Designing a nanobody against an Actinomycetes DUF3168 domain-containing protein

The target, a DUF3168 domain-containing protein or one domain of it: MRAHMEAVKALLAPLGRDVWFIDVPEGRPIAYPYIILWSSTGRMISETLCGTQSDLDDLLGVTCVGVSPEAVWSVSSLVRAALIDKHPQVDGRYVAELRLYDSQNVQADGDVTLPNSNRHPYFGVDLYSLRSTPA

The starting nanobody, numbered sequentially like the target: QVQLQESGGGLVQPGGSLRLSCAASGTTYGLILMGWYRQAPGKERELVASIFNSGKTRYAESVEGRFTISRDNVKNTLYLQMNSLKPEDTAMYYCRDEYRGSWGQGTQVTVSS

The two are predicted to dock like this:
């Protein structure tokens, strides 16, 4: 899973936005908008300490975070253009093209407060099909 | 920080049905992606079914056609309807909030003739 996440991050590099795995690092200024990559199967594999899997058939989660709903829509459109129909490059694997599986409406993150404000950032979640087999 | 509580497990004969529930509390935003997992003794925990907040679903091949995942966004409750149960479905069943990474404590399902 980690290699697949790195390959997806590489596809997003031209956007010039911070891309984090699972969490934003502590102790640095947050630059909005930013992108978080995550996967439910990858989290389960990490919990069991399983290594590289034979076949991967999972949902890649992409969370776009912005200071407004419009910022989230804008960055998510760029992410979709960068990922849809692309093949993440992972050594020793055939990785199918990424396809948008589903998305959720933008909503405020009630757990986080913007600096010098009582306002919350907004986020949206896209799910991509992630399929990969050994080469 | 979400808290998840499963219920509805029990002992059932092969061919029977059970409906599991998972009540979620302590949320500040809606449930985004929820899943049911199971773990039989000596086995790894495996995904059984998942549901996105849009209602779109995925199933493990071993349960497709027999199990139905659903959710009630008003009650913040996740369900798993299990029909045509088989002895190999015997396991501890866990609900998970996939987005937040939180687990319930589990409910036992035992299918025995």
């Amino acid at each position: 899973m980690r290699a697949h996440m790195e390959a997806v991050k590489a596809l997003l590099a031209p956007l010039g936005r911070d891309v984090w795995f699972i969490d934003v690092p502590e102790g640095r200024p947050i630059a909005y908008p930013y992108i978080i990559l995550w996967s439910s199967t990858g989290r389960m594999i990490s919990e069991t300490l399983c290594g590289t899997q034979s076949d991967l058939d999972d949902l890649l989660g992409v969370t776009c975070v912005g200071v407004s709903p419009e910022a989230v829509w804008s960055v998510s459109s760029l992410v979709r253009a960068a990922l849809i129909d692309k093949h993440p490059q992972v050594d020793g694997r055939y990785v199918a093209e990424l396809r948008l599986y589903d998305s959720q409406n933008v909503q405020a993150d009630g757990d986080v407060t913007l600096p010098n404000s009582n306002r919350h950032p907004y986020f949206g979640v896209d799910l991509y099909s992630l399929r990969s087999t050994p080469a | 920080q979400v808290q998840l509580q499963e219920s509805g497990g029990g002992l059932v004969q092969p061919g029977g049905s059970l409906r599991l529930s998972c009540a979620a509390s302590g949320t500040t935003y809606g449930l985004i992606l929820m899943g049911w997992y199971r773990q039989a003794p000596g086995k790894e925990r495996e995904l059984v079914a998942s549901i996105f907040n849009s209602g779109k679903t995925r199933y493990a091949e071993s349960v497709e056609g027999r199990f139905t995942i659903s959710r009630d966004n008003v009650k913040n409750t996740l369900y798993l309807q299990m029909n045509s149960l088989k002895p190999e479905d015997t396991a501890m069943y866990y609900c998970r909030d996939e987005y937040r990474g939180s687990w319930g404590q589990g409910t036992q399902v035992t299918v025995s003739s």

Every structure and every change in binding described here is computed, not measured.

1. Are the binder swaps Y59V and Y99E likely to strengthen binding? Y59 has no lasting target contact, while Y99, in CDR3, lies against target W38, T63, F123 and V125 and hydrogen-bonds to T63. Result: No, predicted binding is far weaker. No reliable pose emerges, and the starting design remains the template. This template may need the aromatic ring to cover that largely hydrophobic patch.

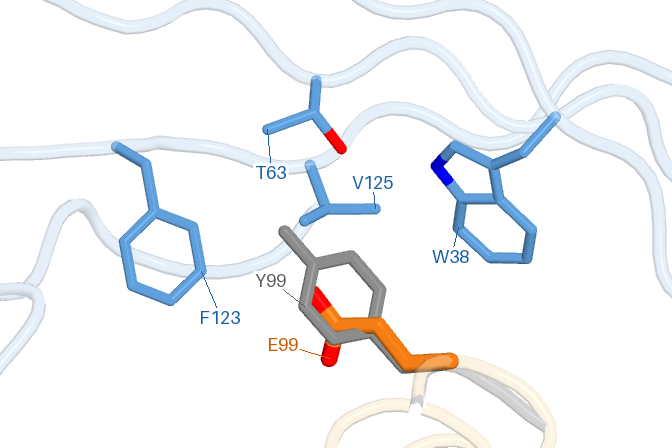
Y99E laid onto the template's pose, with the old side chain gray, the new one orange, and target W38, T63, F123 and V125 blue. Only one of the repeated predictions is pictured each time, with dashes for its possible hydrogen bonds; the discussion ignores those that don't recur across predictions.

2. Does a candidate with Y29R and K56R gain or lose affinity? In CDR1, Y29 touches target D109 and F123. In CDR2, K56 meets target Y101 and D102 and hydrogen-bonds to the Y101 backbone. Result: It loses much of its predicted affinity. Its placement is uncertain, and either the lost ring or the bulkier residue 56 could be responsible.

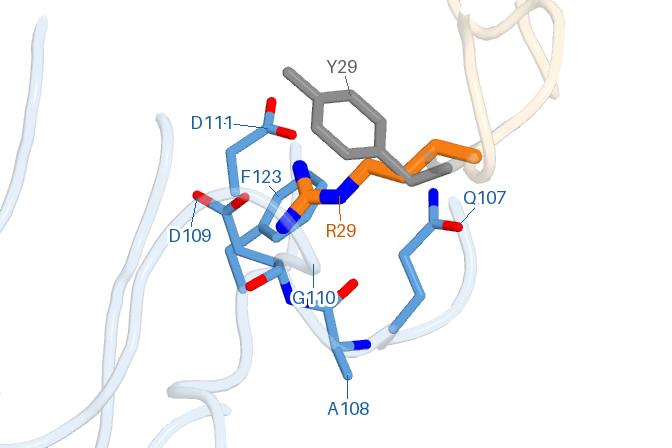
Y29R overlaid on the template's pose near target D109, D111 and F123.

3. Do K56R and Y99E reduce affinity? They replace the lysine beside target Y101 and the tyrosine against target W38 and F123. Result: Yes, predicted affinity falls sharply. There is no convincing pose, and since both swaps have appeared only in pairs, neither can be singled out.

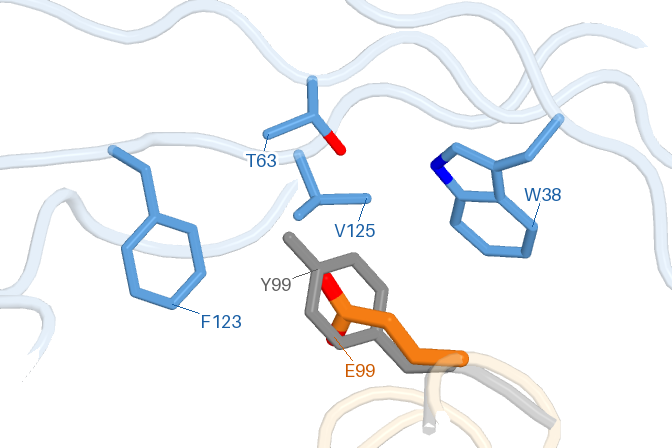
Y99E overlaid on the template's pose among target W38, T63, F123 and V125.

4. Say we introduce Y29H and R96V, changing the ring on target D109 and F123 and a CDR3 arginine that hydrogen-bonds to the target S40 backbone. Gain, loss or no real change? Result: A large predicted loss. The pose is unresolved, though the smaller, more polar histidine may cover target F123 poorly.

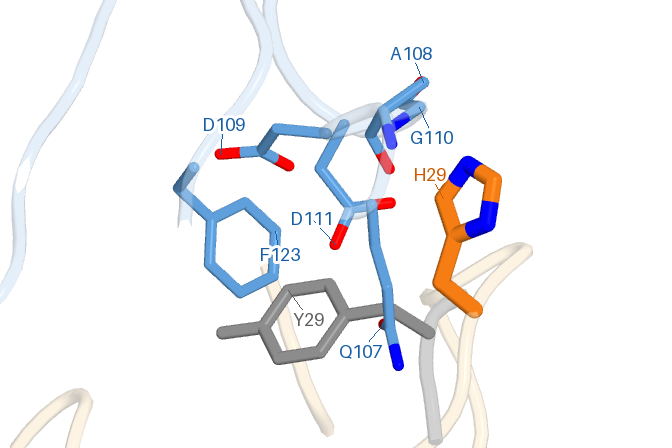
Y29H beside target D109, D111 and F123.

5. Are L33I and R96Q likely to strengthen binding? L33, in CDR1, rests on target W38 and L127, and R96 bonds to target S40. Result: No, the prediction is about neutral, so the template stays. I33 keeps both hydrophobic partners, Q96 has no stable contact, and binder E98 also leaves target S40. Binder F52 shifts from target D102 and S103 to L59 and Y101. The arginine's bond looks dispensable, and isoleucine seems a fair substitute for leucine.

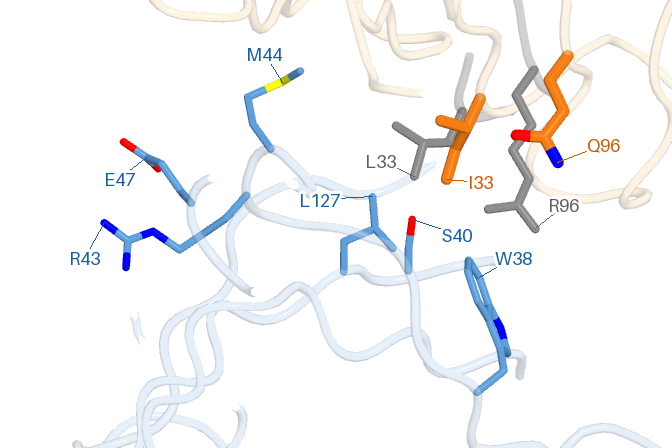
L33I and R96Q with target W38, S40 and L127.

6. Does a candidate with T28I and Y99L gain or lose affinity? T28, in CDR1, touches target G110 and hydrogen-bonds to target D111, while Y99 covers the patch around target W38. Result: It loses heavily in the prediction. No dependable pose forms. Both swaps remove hydrogen-bonding hydroxyls, which may contribute.

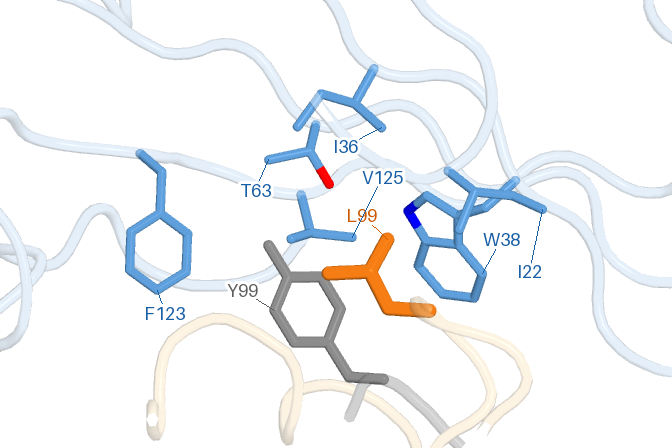
Y99L among target W38, T63, F123 and V125.

7. Do T28Q and Y29N reduce affinity? The original pair lines the target's D109 to D111 loop, with Y29 also reaching target F123. Result: Yes, computed affinity drops steeply. The binder finds no clear position. Glutamine may fit the loop poorly, and asparagine offers much less packing surface than tyrosine.

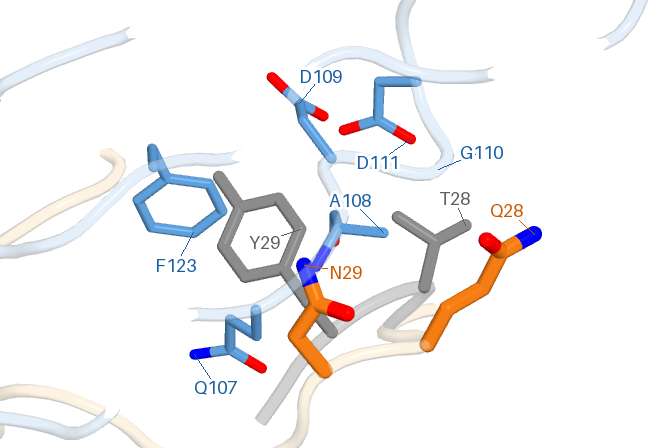
T28Q and Y29N overlaid on the template's pose by target D109, G110, D111 and F123.

8. Say we make T28D and Y29E at those same positions beside target D109 and D111. Gain, loss or no real change? Result: A large predicted loss. There is no trustworthy pose, but repulsion is a plausible cause, since the swaps would put two carboxylates against an acidic loop.

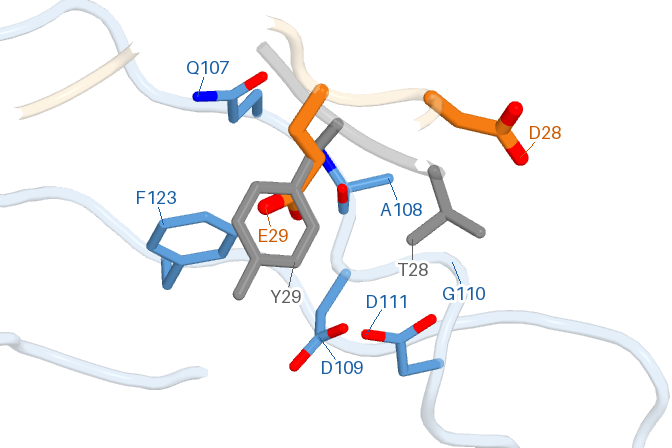
T28D and Y29E overlaid on the template's pose by target D109, D111 and F123.

9. Are L33Q and Y99W likely to strengthen binding? Both original residues lean on target W38, with L33 also meeting target L127. Result: No, modelled binding is much weaker. The pose is uncertain. A polar amide probably suits leucine's hydrophobic site badly, though the larger ring at 99 could also matter here.

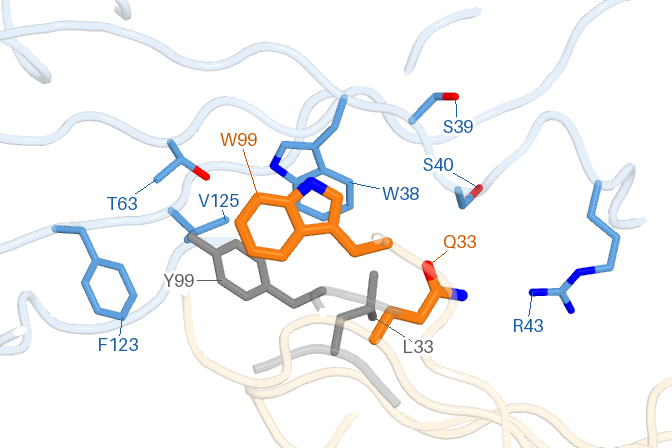
L33Q and Y99W with target W38, T63, F123 and V125.

10. Does a candidate with T57I and Y99F gain or lose affinity? T57, in CDR2, hydrogen-bonds through its backbone to target Y101, and Y99 bonds to target T63. Result: It loses a great deal of predicted affinity. No firm pose emerges. Phenylalanine lacks tyrosine's hydroxyl, and isoleucine might disturb CDR2, so either could contribute.

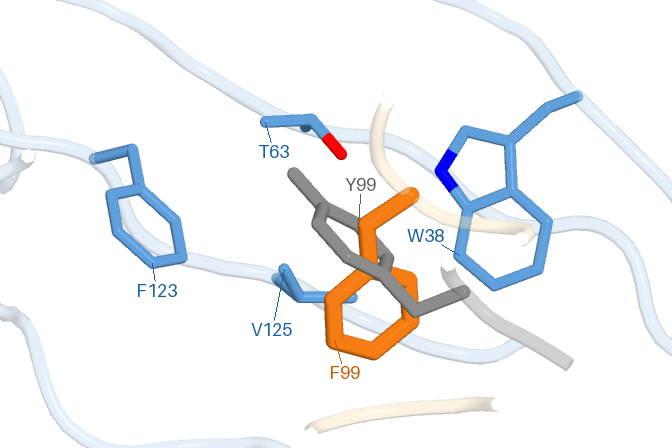
Y99F among target W38, T63, F123 and V125.

11. Do L33F and G101A reduce affinity? L33 sits against target W38 and L127, while binder G101, in CDR3, has no regular partner. Result: Yes, predicted affinity is far lower. Without a credible pose, we can only infer that the ring crowds its site or that losing glycine strains CDR3.

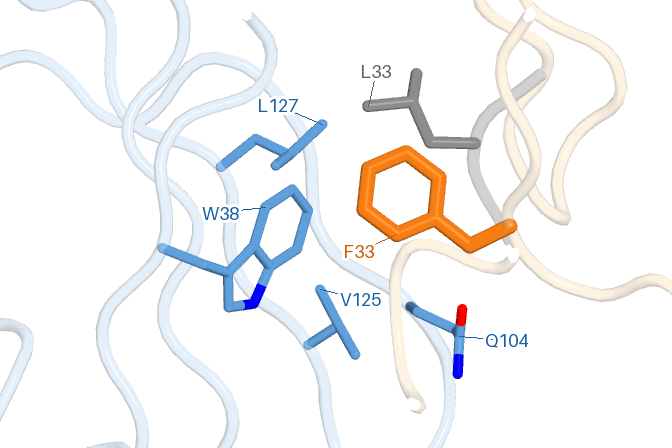
L33F near target W38, Q104, V125 and L127.

12. Say we combine L33A with R100F, trimming the side chain on target W38 and L127 and replacing a CDR3 arginine with no lasting contact. Gain, loss or no real change? Result: A large computed loss. The binder's placement is unclear, but alanine may be too short to reach leucine's partners.

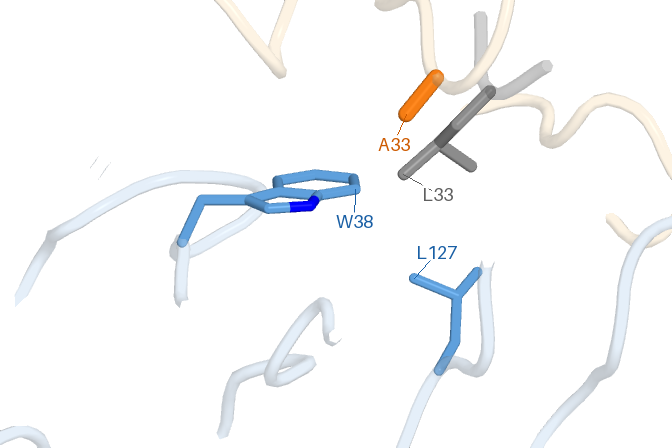
L33A beside target W38 and L127.

13. Are F52T and R100T likely to strengthen binding? F52, in CDR2, lies across target D102, S103, Q104 and L127, while R100 has no stable partner. Result: Yes, predicted binding improves, and both swaps enter the template. T52 touches target Y101 and hydrogen-bonds to target D102, whereas T100 remains unengaged. Binder I32 gains target W38 and L127, binder L33 gains target L59, and R96 loses its bond to target S40. A small polar residue at 52 may suit the aspartate and let CDR1 settle closer, though R100T could share the credit.

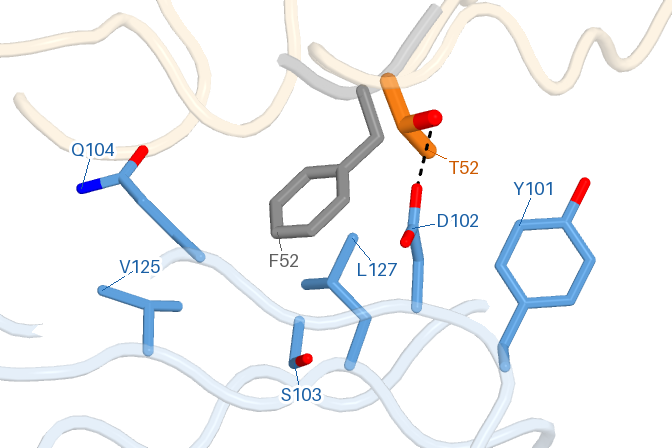
F52T among target Y101, D102, Q104 and L127.

14. Does a candidate with Y29R and Y99W gain or lose affinity? In the new template, Y29 touches only target F123, and Y99 rests on target W38, T63 and V125. Result: It gains predicted affinity and becomes the template. R29 keeps target F123, forms salt bridges with target D109 and D111, and bonds through its backbone to target Q107. W99 meets target W38, T63 and F123. Binder T27 and the T28 backbone add hydrogen bonds to target D111, and T52 reaches target L127. Positive charge probably suits the acidic loop. Both swaps appeared in losing candidates, so their value seems to depend on the accompanying changes.

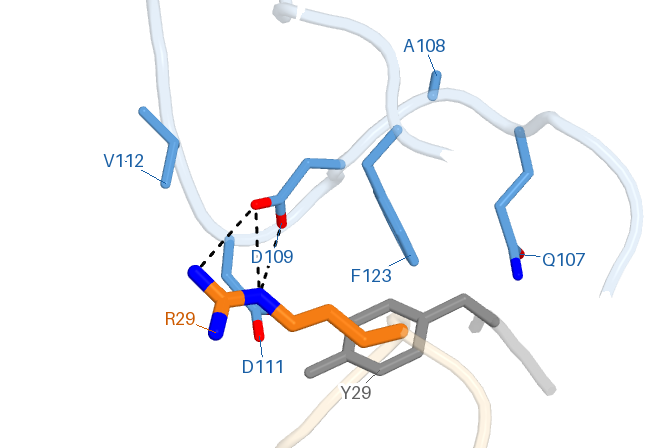
Y29R with target Q107, D109, D111 and F123.

15. Do R29T and E98T reduce affinity? R29 pairs with target D109 and D111, and E98, in CDR3, touches target W38 and S40. Result: Yes, predicted affinity falls a long way. T29 retains only target F123, T98 retains only target S40, and binder T28 loses its hydrogen bonds to target D111. A loosened hold on the acidic loop is a likely contributor.

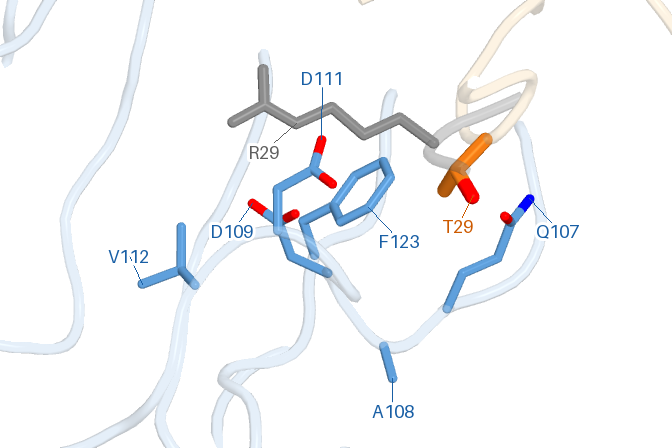
R29T beside target D109, D111 and F123.

16. Say we introduce R29P and N53D, replacing that salt-bridging arginine and a CDR2 asparagine that just grazes target Q104. Gain, loss or no real change? Result: A large predicted loss. P29 keeps only target F123, while D53 still brushes target Q104. As in the previous candidate, binder R58 loses its packing against target D57. The missing salt bridges at 29 again offer the simplest explanation, though the swap is not tested alone.

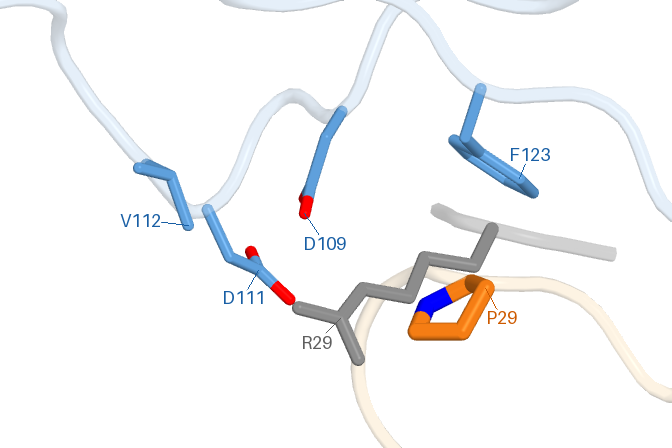
R29P beside target D109, D111, V112 and F123.

17. Are Y59V and W99E likely to strengthen binding? Y59 still has no lasting contact, and W99 lies on target W38, T63 and F123. Result: Yes, predicted binding improves, and both swaps are kept. E99 touches target W38 and hydrogen-bonds to target T63, while V59 stays unengaged. The binder's G30 backbone gains bonds to target Q104 and Q107, although R29 gives up its links to target Q107 and D111, and T52 leaves target L127. The same two residues fared badly in the first candidate, so the intervening swaps may have made a ring at 99 unnecessary.

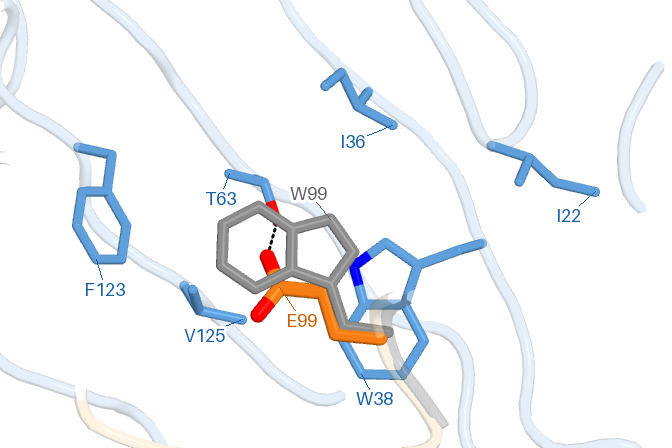
W99E among target W38, T63, F123 and V125.

That last candidate is the best overall, with far better predicted binding than the start. It carries Y29R, F52T, Y59V, Y99E and R100T: QVQLQESGGGLVQPGGSLRLSCAASGTTRGLILMGWYRQAPGKERELVASITNSGKTRVAESVEGRFTISRDNVKNTLYLQMNSLKPEDTAMYYCRDEETGSWGQGTQVTVSS

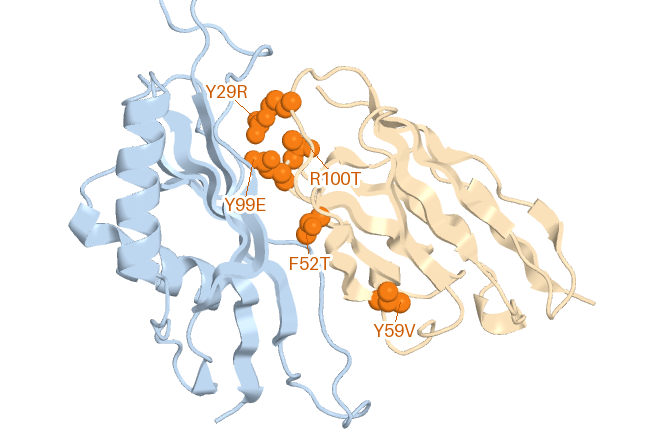
The final complex, with the target pale blue, the binder pale orange and side chains that differ from the start as orange spheres.

So what does this target want? At its acidic loop, the predictions favor hydrogen bonds and positive charge: binder T27 and T28 bond to target D111, while R29 pairs with target D109 and rests on F123. On the target's strands, they favor medium aliphatic side chains, with binder I32 and L33 covering target W38 and L127. Isoleucine also appears acceptable at 33.

In CDR2, the favored design has small hydroxyl residues, T52 and S54, facing target D102, with K56 bonding to the target Y101 backbone and R58 forming a salt bridge with target D57. Binder framework residues Y37 and L47 meet target T41 and G42. Binder position 99 reaches target W38 and T63 in every template, but whether tyrosine, tryptophan or glutamate serves depends on the rest of the binder.

The predictions argue against acidic residues at binder positions 28 and 29, against giving up R29 once it is salt-bridged, and against tiny, polar or aromatic residues at 33. Every swap comes with a partner, so these preferences are inferences, and a swap disfavored in one template may deserve another try in the next.